# Antibody substitutions against a bacterial SCP orthologue domain

The target is a bacterial SCP orthologue domain-containing protein from Bifidobacteriaceae.

Target sequence: MVVILERDIKRGQCAWKAWCESANKAFNNGEEAIQITSDILNISPIDEALAVRYSLYLLENKVPGCAVEVRVAPFGAVKILEGPASDPHNLTPPDVIELDPQVWLRISCGITSWQQEKQCGHISAIGERDDLSDILPLDINL

Starting antibody Fv, with heavy (HC) and light (LC) chains each numbered sequentially: VH: QVQLQESGPGLVKPSQTLSLTCSFSGFSSSTGAMGVGWIRQPSGKGLEWLAHILYDDRKSYNPSLKSRLTISKDTSKNQVSLKITSVTAADTAVYFCAHEDFTPDQDDYWGQGTLVTVSS VL: DIQMTQSTSSLSASVGDRVTITCRASQSVKDILNWYQQKPGKAVKLLIYYADDLASGVPSRFSGSGSGTDYTLTISSLQQEDFATYFCQQLHKLPLTFGQGTKLEIK

The predicted pose of the binder on its target:
């Protein structure tokens, strides 16, 4: 299952860049970074969904693999990072990271850091690979 | 398959509170992969969006009715409810609930509607 | 509030005709616009989302176009089952708003 349809990639790029630009503007205008959401930015649920799917697509392309599942319900999930070599006798599920769309969008564009959101209890992570700070934020210029 | 069904009182007296329930099936309530909205249509007139509740419990209301509307959801029952206080004849309409699908397939599903008449 | 205007409230056509229904927004809706079909006694059906994408199960004779403030729904060869009322809806900003509808009738 793909996180974003081919025909939606350009729409997703535009939506994510617009979300990031609006968030930066709101932050520079005095909004507290951790409080920035699509509602405050007056961004519709459809554009929010596209922004999440596209940014997950970027993450998947940046660090491909199957070791960690990053879930941003209800809009999407991707598997990332290389895991240990498979063992045919061990069907261990991937590690799981789960976070809300607003949390993911803030981290993806660098309005907040992984550590800030984790300290606020906004990130649920199960497993050893529970810190994506080295690979975030994503590159807004592709 | 996604299905939505509205239920309501049929007849309500002026000044009372109108209560509507949307029951849905065909998607997991635990995933929260939905926005559910309420729309109404007075006889022979256009559609008017009233409110929605989203996957993260965000609620939004049409400003023209905001003080009279309350939307809520019960994920254990797969239900979304709308209350409209202090009803008048102007609230007579067919009331629809609709599901917004944010997945790549992007299908919106509407119930068949339930008529509510406000009359003495 | 973004006002959605369908300037034609009723339109007559014959089977086989090409039909165009228009929708204008009071400000840009950035292609976040849906088209719906409504028939009496039936659930409202999504036809087009994001201005020009066909919803699942919708015949290819339906198409959407436009950008910014001006959008159109086109039925390339009208069929008997297409006589209905058609609504546009913007989903760019709250409150979500609909056009008044265009009733397509048999000529």
């Amino acid at each position: 299952m793909v996180v974003i349809l081919e025909r939606d990639i350009k729409r997703g790029q535009c939506a994510w860049k617009a979300w990031c630009e609006s968030a930066n503007k709101a932050f520079n205008n005095g909004e507290e970074a951790i409080q920035i959401t699509s509602d405050i930015l007056n961004i519709s649920p459809i554009d929010e969904a596209l922004a999440v799917r596209y940014s997950l697509y970027l993450l998947e392309n940046k660090v491909p693999g199957c070791a960690v599942e990053v879930r941003v319900a209800p809009f999407g999930a991707v598997k990332i990072l290389e895991g240990p070599a498979s063992d045919p006798h061990n069907l261990t599920p991937p590690d799981v990271i789960e976070l809300d769309p607003q949390v993911w969008l803030r981290i993806s564009c660098g309005i907040t850091s992984w550590q800030q959101e984790k300290q606020c209890g906004h990130i649920s992570a199960i497993g050893e690979r529970d810190d994506l700070s080295d690979i975030l934020p994503l590159d807004i210029n592709l | 398959q996604v299905q939505l069904q509205e239920s309501g009182p049929g007849l309500v007296k002026p000044s009372q509170t109108l209560s509507l329930t949307c029951s849905f099936s065909g998607f997991s309530s635990s995933t929260g992969a939905m926005g559910v909205g309420w729309i109404r249509q007075p006889s022979g007139k256009g559609l008017e969006w009233l409110a929605h509740i989203l996957y993260d419990d965000r609620k939004s209301y049409n400003p023209s009715l905001k003080s009279r509307l309350t939307i809520s959801k019960d994920t254990s029952k797969n239900q979304v409810s709308l209350k409209i206080t202090s009803v008048t004849a102007a609230d007579t309409a067919v009331y629809f609930c609709a599901h917004e699908d944010f997945t790549p397939d992007q299908d919106d599903y509407w119930g068949q509607g339930t008529l509510v008449t406000v009359s003495s | 509030d973004i006002q959605m205007t369908q300037s034609t409230s009723s339109l007559s056509a014959s089977v086989g005709d090409r039909v165009t229904i228009t929708c204008r927004a009071s400000q840009s809706v950035k292609d976040i616009l849906n088209w719906y079909q409504q028939k009496p006694g039936k659930a409202v059906k999504l036809l087009i989302y994001y201005a020009d994408d066909l919803a699942s199960g919708v015949p290819s004779r339906f198409s959407g176009s436009g950008s910014g403030t001006d959008y159109t729904l086109t039925i390339s060869s009208l069929q008997q089952e297409d006589f209905a009322t058609y609504f546009c809806q913007q989903l760019h900003k709250l409150p979500l708003t609909f056009g008044q509808g265009t009733k397509l009738e048999i000529k």

Every structure and ranking here is a computed prediction, and none has been checked by experiment.

## 1. HC position 56

HC D56 has no steady contact with the target. What comes of reversing its charge, D to K at position 56?

The design ranks higher and becomes the baseline. HC K56 forms a salt bridge with target D100, probably helped by both its length and its positive charge. Elsewhere, HC D105 gains a bridge to target R7.

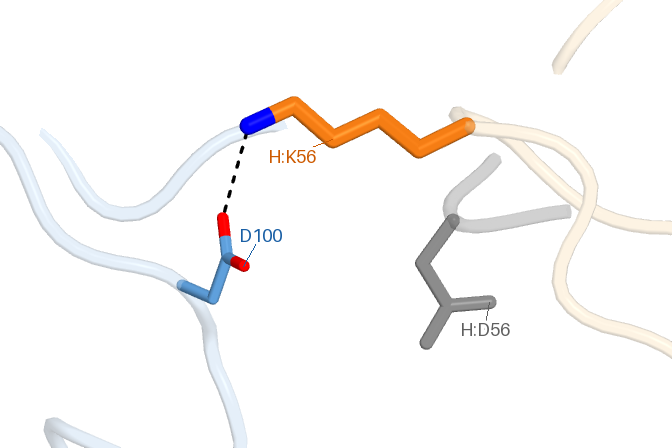
HC D to K at position 56 beside target D100, with the old side chain gray, the new orange and the target blue. These views use one predicted model apiece and draw its polar contacts as dashes; the text counts only contacts that most of the models share.

## 2. LC positions 50 and 92

LC Y50 lies against target R11, I46 and L50, while LC H92 hydrogen-bonds to target D47. How do Y to I at position 50 and H to L at position 92 fare?

The pair ranks lower. LC I50 keeps the same partners, while LC L92 trades the hydrogen bond for packing and a backbone bond with target S44. Losing either the aromatic ring or the polar side chain could be responsible.

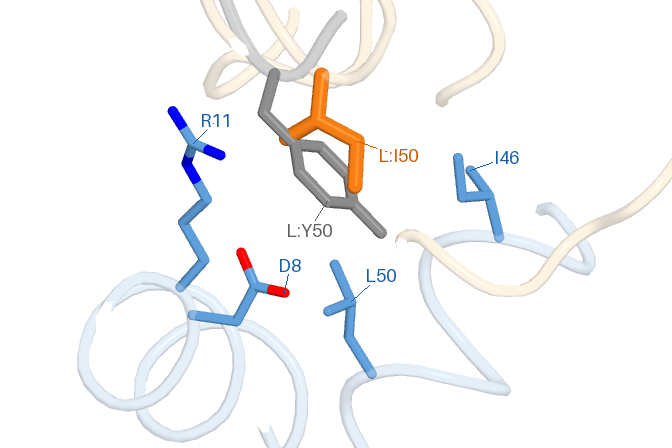
LC Y to I at position 50, with target D8, R11, I46 and L50.

## 3. LC positions 50 and 91

Like LC Y50, LC L91 touches target I46, and it also makes a backbone hydrogen bond to target S44. What about Y to M at position 50 with L to I at position 91?

The rank hardly moves, so the baseline stays. LC I91 preserves leucine's contacts, whereas LC M50 holds only target R11, a loss of packing that seems tolerable here.

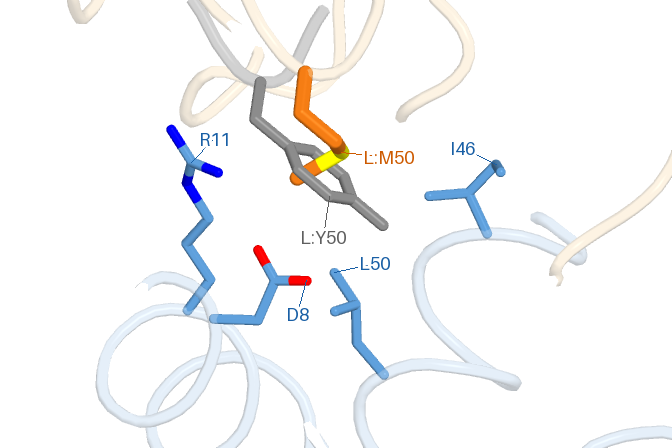
LC Y to M at position 50, with target D8, R11, I46 and L50.

## 4. HC position 58

HC R58 forms a salt bridge with target E48. What does R to I at position 58 do?

It is computed to be strongly unfavorable. The antibody can no longer be placed reliably on the target, so new contacts are unknown. A short hydrocarbon presumably cannot replace arginine beside an acid.

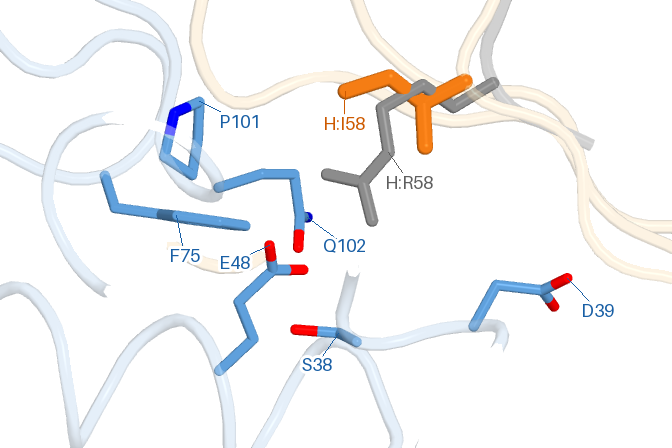
HC R to I at position 58, with target residues including D39 and E48.

## 5. HC positions 58 and 105

HC R58 pairs with target E48, and HC D105 with target R7. What follows from R to Y at position 58 plus D to E at position 105?

This design ranks lower. HC Y58 hydrogen-bonds to target D100, and HC E105 has no steady partner. One hydrogen bond is probably poor compensation for two salt bridges.

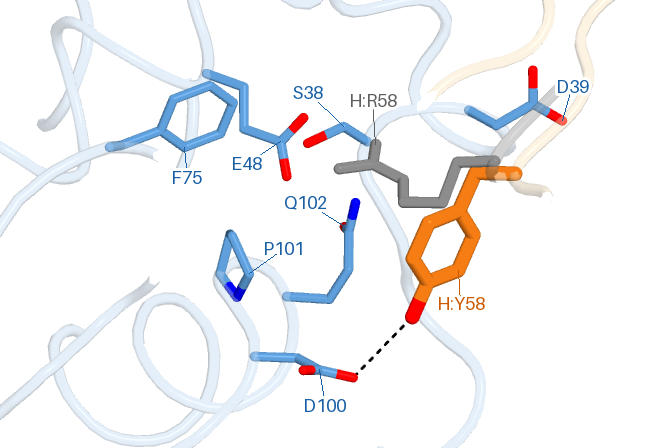
HC R to Y at position 58, with target residues including E48 and D100.

## 6. HC position 59

HC K59 only grazes target D39. Does K to D at position 59 matter?

The ranking is essentially unchanged. HC D59 is just as peripheral, which may be why its charge counts for little.

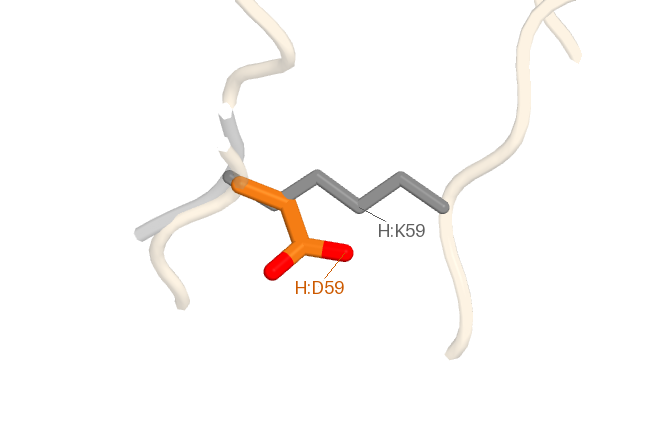
HC K to D at position 59, with no target residue near enough to draw.

## 7. HC position 55

HC Y55 rests on target P74. What happens without its hydroxyl, through Y to F at position 55?

The design ranks about level with the baseline. HC F55 covers target A73 and P74, suggesting that the ring suffices.

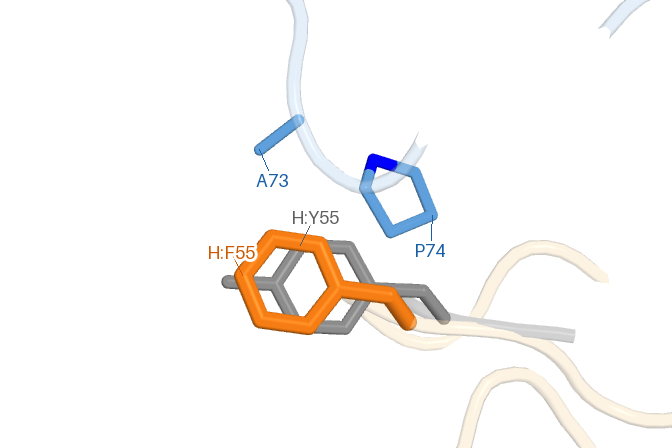
HC Y to F at position 55, with target A73 and P74.

## 8. LC position 53

LC D53 bridges to target R7 and R11 but sits near the like charge of target D8. How does Y compare, in D to Y at position 53?

The two rank much alike. LC Y53 lies against both arginines and hydrogen-bonds to all three residues, while LC D31 gains a bridge to target R11. These contacts plausibly offset the lost charge pairs.

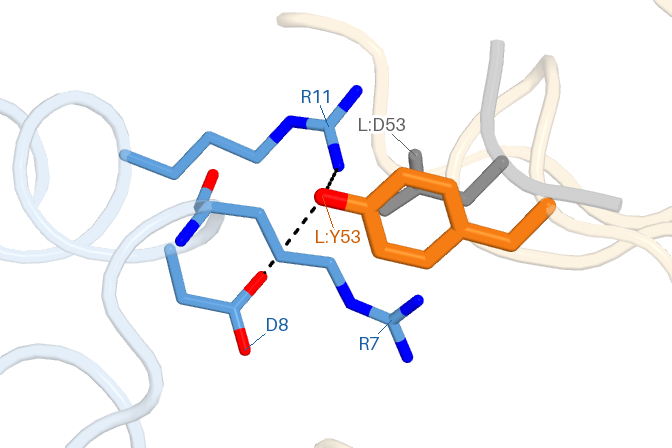
LC D to Y at position 53, with target R7, D8 and R11.

## 9. HC positions 103 and 104

HC T103 brushes target R53, and HC P104 rests against target L5 and R53. What if the proline moves, through T to P at position 103 and P to A at position 104?

The computed effect is neutral. HC P103 takes up packing on target R53, perhaps compensating as HC A104 loses contact and HC D105 loses its bridge.

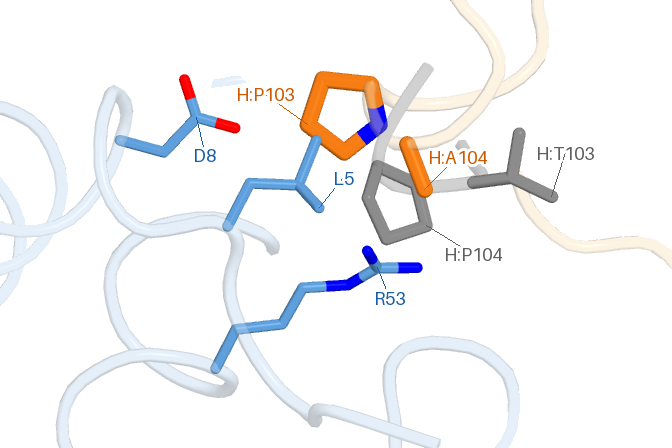
HC T to P at position 103 and P to A at position 104, with target L5, D8 and R53.

## 10. LC position 94

LC L94 touches target N42 and S44, sharing a backbone hydrogen bond with the former. Where does L to D at position 94 rank?

It lands about even with the baseline. LC D94 has no steady partner, and several contacts shift elsewhere. The contacts do not explain why this costs so little.

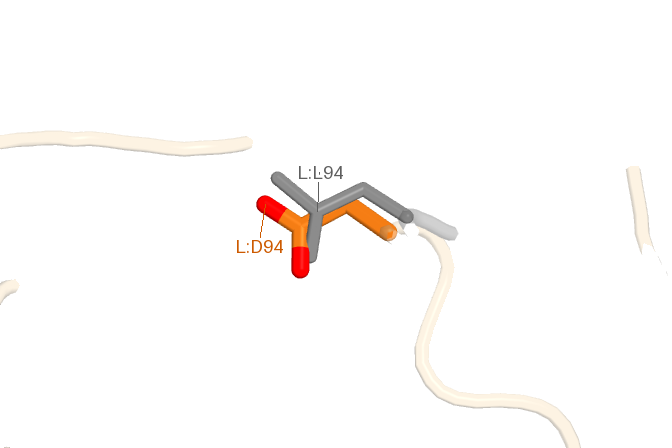
LC L to D at position 94, with the old binder overlaid on the new pose and no target residue near enough to draw.

## 11. LC position 93

LC K93 scarcely reaches target N42 and S44. Does K to E at position 93 make a difference?

The rank holds steady. LC E93 settles against target N42, a neutral partner that probably cares little about charge.

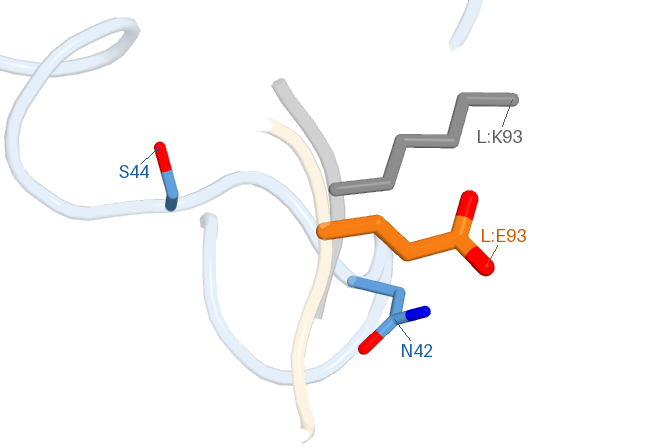
LC K to E at position 93, with target N42 and S44.

## 12. HC positions 103 and 105

HC T103 skims target R53, and HC D105 bridges to target R7. What of T to D at position 103 with D to F at position 105?

No clear change in rank results. HC D103 remains marginal, while HC F105 meets target L5, so hydrophobic contact may stand in for the bridge.

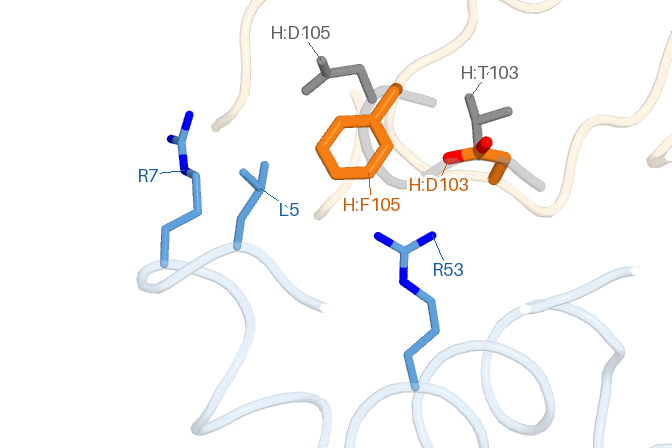
HC T to D at position 103 and D to F at position 105, with target L5, R7 and R53.

## 13. LC positions 53 and 96

LC D53 pairs with target R7 and R11, while LC L96 grazes target S44. How do D to E at position 53 and L to Y at position 96 perform?

The design ranks far higher, and both substitutions enter the baseline. LC E53 keeps both bridges and adds packing against target R7, while LC Y96 only brushes target S44 and P45. The longer acid may fit the arginines better, though neither substitution is tested alone.

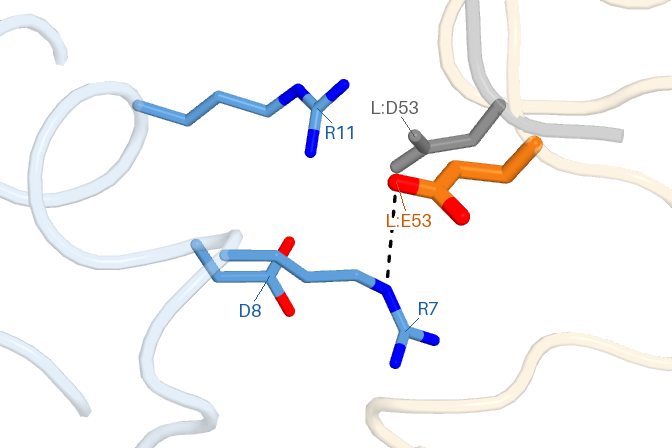
LC D to E at position 53, with target R7, D8 and R11.

## 14. LC positions 52 and 96

LC D52 bridges to target R11, and LC Y96 lightly touches target S44 and P45. What do D to R at position 52 and Y to S at position 96 bring?

Together they are computed to be unfavorable. LC R52 puts a positive charge beside target R11, and LC S96 makes no steady contact. Repulsion is a likely cause, but losing the tyrosine may contribute.

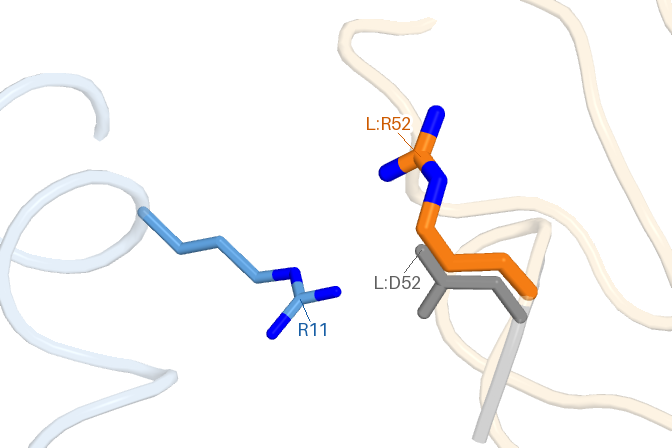
LC D to R at position 52, with target R11.

## 15. HC positions 34 and 103

HC M34 has no steady target partner, and HC T103 hardly reaches target R53. What happens with M to V at position 34 and T to E at position 103?

The pair ranks higher and is carried forward. HC V34 still lacks a partner, and HC E103 only grazes target R53, so direct contacts leave the gain unexplained. Longer-range attraction or altered loop positioning is possible.

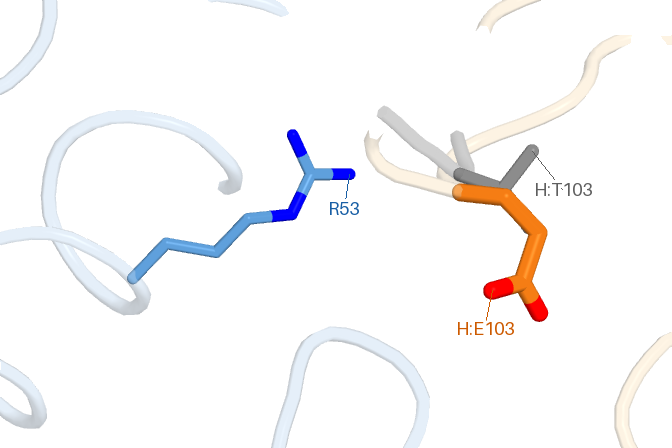
HC T to E at position 103, with target R53.

## 16. HC position 105 and LC position 50

HC D105 pairs with target R7, while LC Y50 now lies against target D8, R11 and L50. How does HC D to L at position 105 combine with LC Y to S at position 50?

The result ranks far lower. HC L105 loses contact, LC S50 scarcely reaches target R11, and LC E53 loses its bridge to that arginine. Earlier designs tolerate losing the HC D105 bridge, so suspicion falls on the missing ring, without proof.

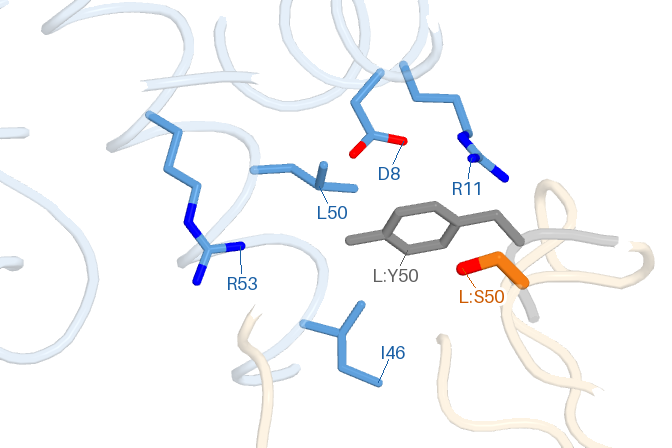
LC Y to S at position 50, with target D8, R11, I46, L50 and R53.

## 17. LC position 32

LC I32 sits against target I46. What is the effect of its isomer, I to L at position 32?

The substitution is computed to be strongly unfavorable. LC L32 still meets target I46, but LC D31 loses its bridge to target R11, and LC Y50 loses its backbone hydrogen bond there and its packing on target D8. Different branching may displace these neighbors.

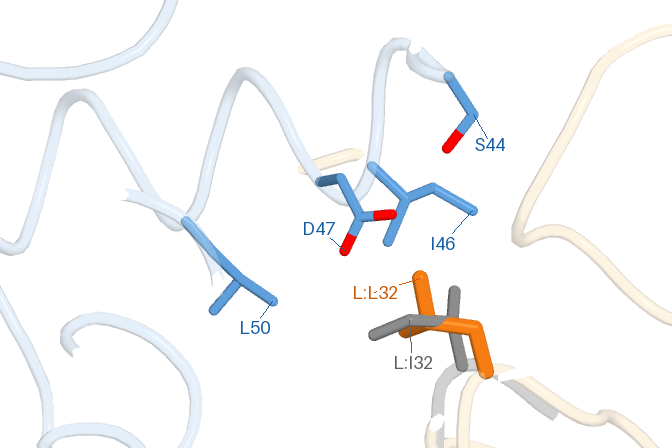
LC I to L at position 32, with target S44, I46, D47 and L50.

## What the predictions favor

Design 15 is the best overall and ranks far higher than the start, with a confidently predicted interface. It carries HC V34, K56 and E103, and LC E53 and Y96.

Final sequence: VH: QVQLQESGPGLVKPSQTLSLTCSFSGFSSSTGAVGVGWIRQPSGKGLEWLAHILYKDRKSYNPSLKSRLTISKDTSKNQVSLKITSVTAADTAVYFCAHEDFEPDQDDYWGQGTLVTVSS VL: DIQMTQSTSSLSASVGDRVTITCRASQSVKDILNWYQQKPGKAVKLLIYYADELASGVPSRFSGSGSGTDYTLTISSLQQEDFATYFCQQLHKLPYTFGQGTKLEIK

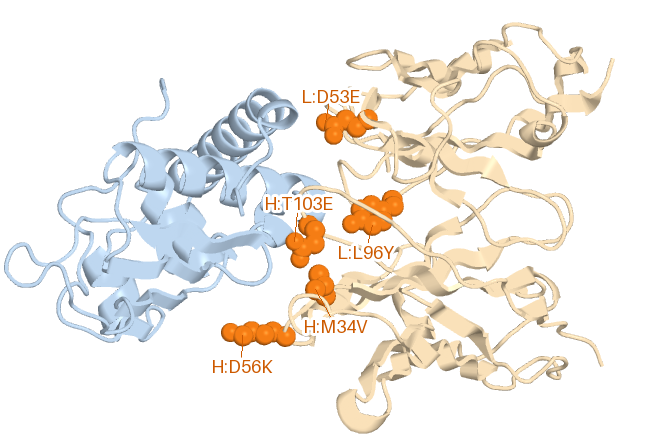
The final complex, with the target pale blue, the binder pale orange and side chains that differ from the start as orange spheres.

The predictions favor matching charges around a hydrophobic center. Target D39, E48 and D100 suit long basic side chains at HC 58 and 56. Target R7 and R11 suit acids at LC 31, 52 and 53 and, less critically, HC 105. Target P45, I46, P74 and F75 are covered by nonpolar and aromatic side chains, including HC L54, Y55 and F102 and LC I32 and L91.

The predictions argue against removing arginine at HC 58 or using leucine at LC 32. Paired substitutions also caution against a very small residue at LC 50 or a positive one at LC 52. HC 59 and LC 93 and 94 appear more forgiving.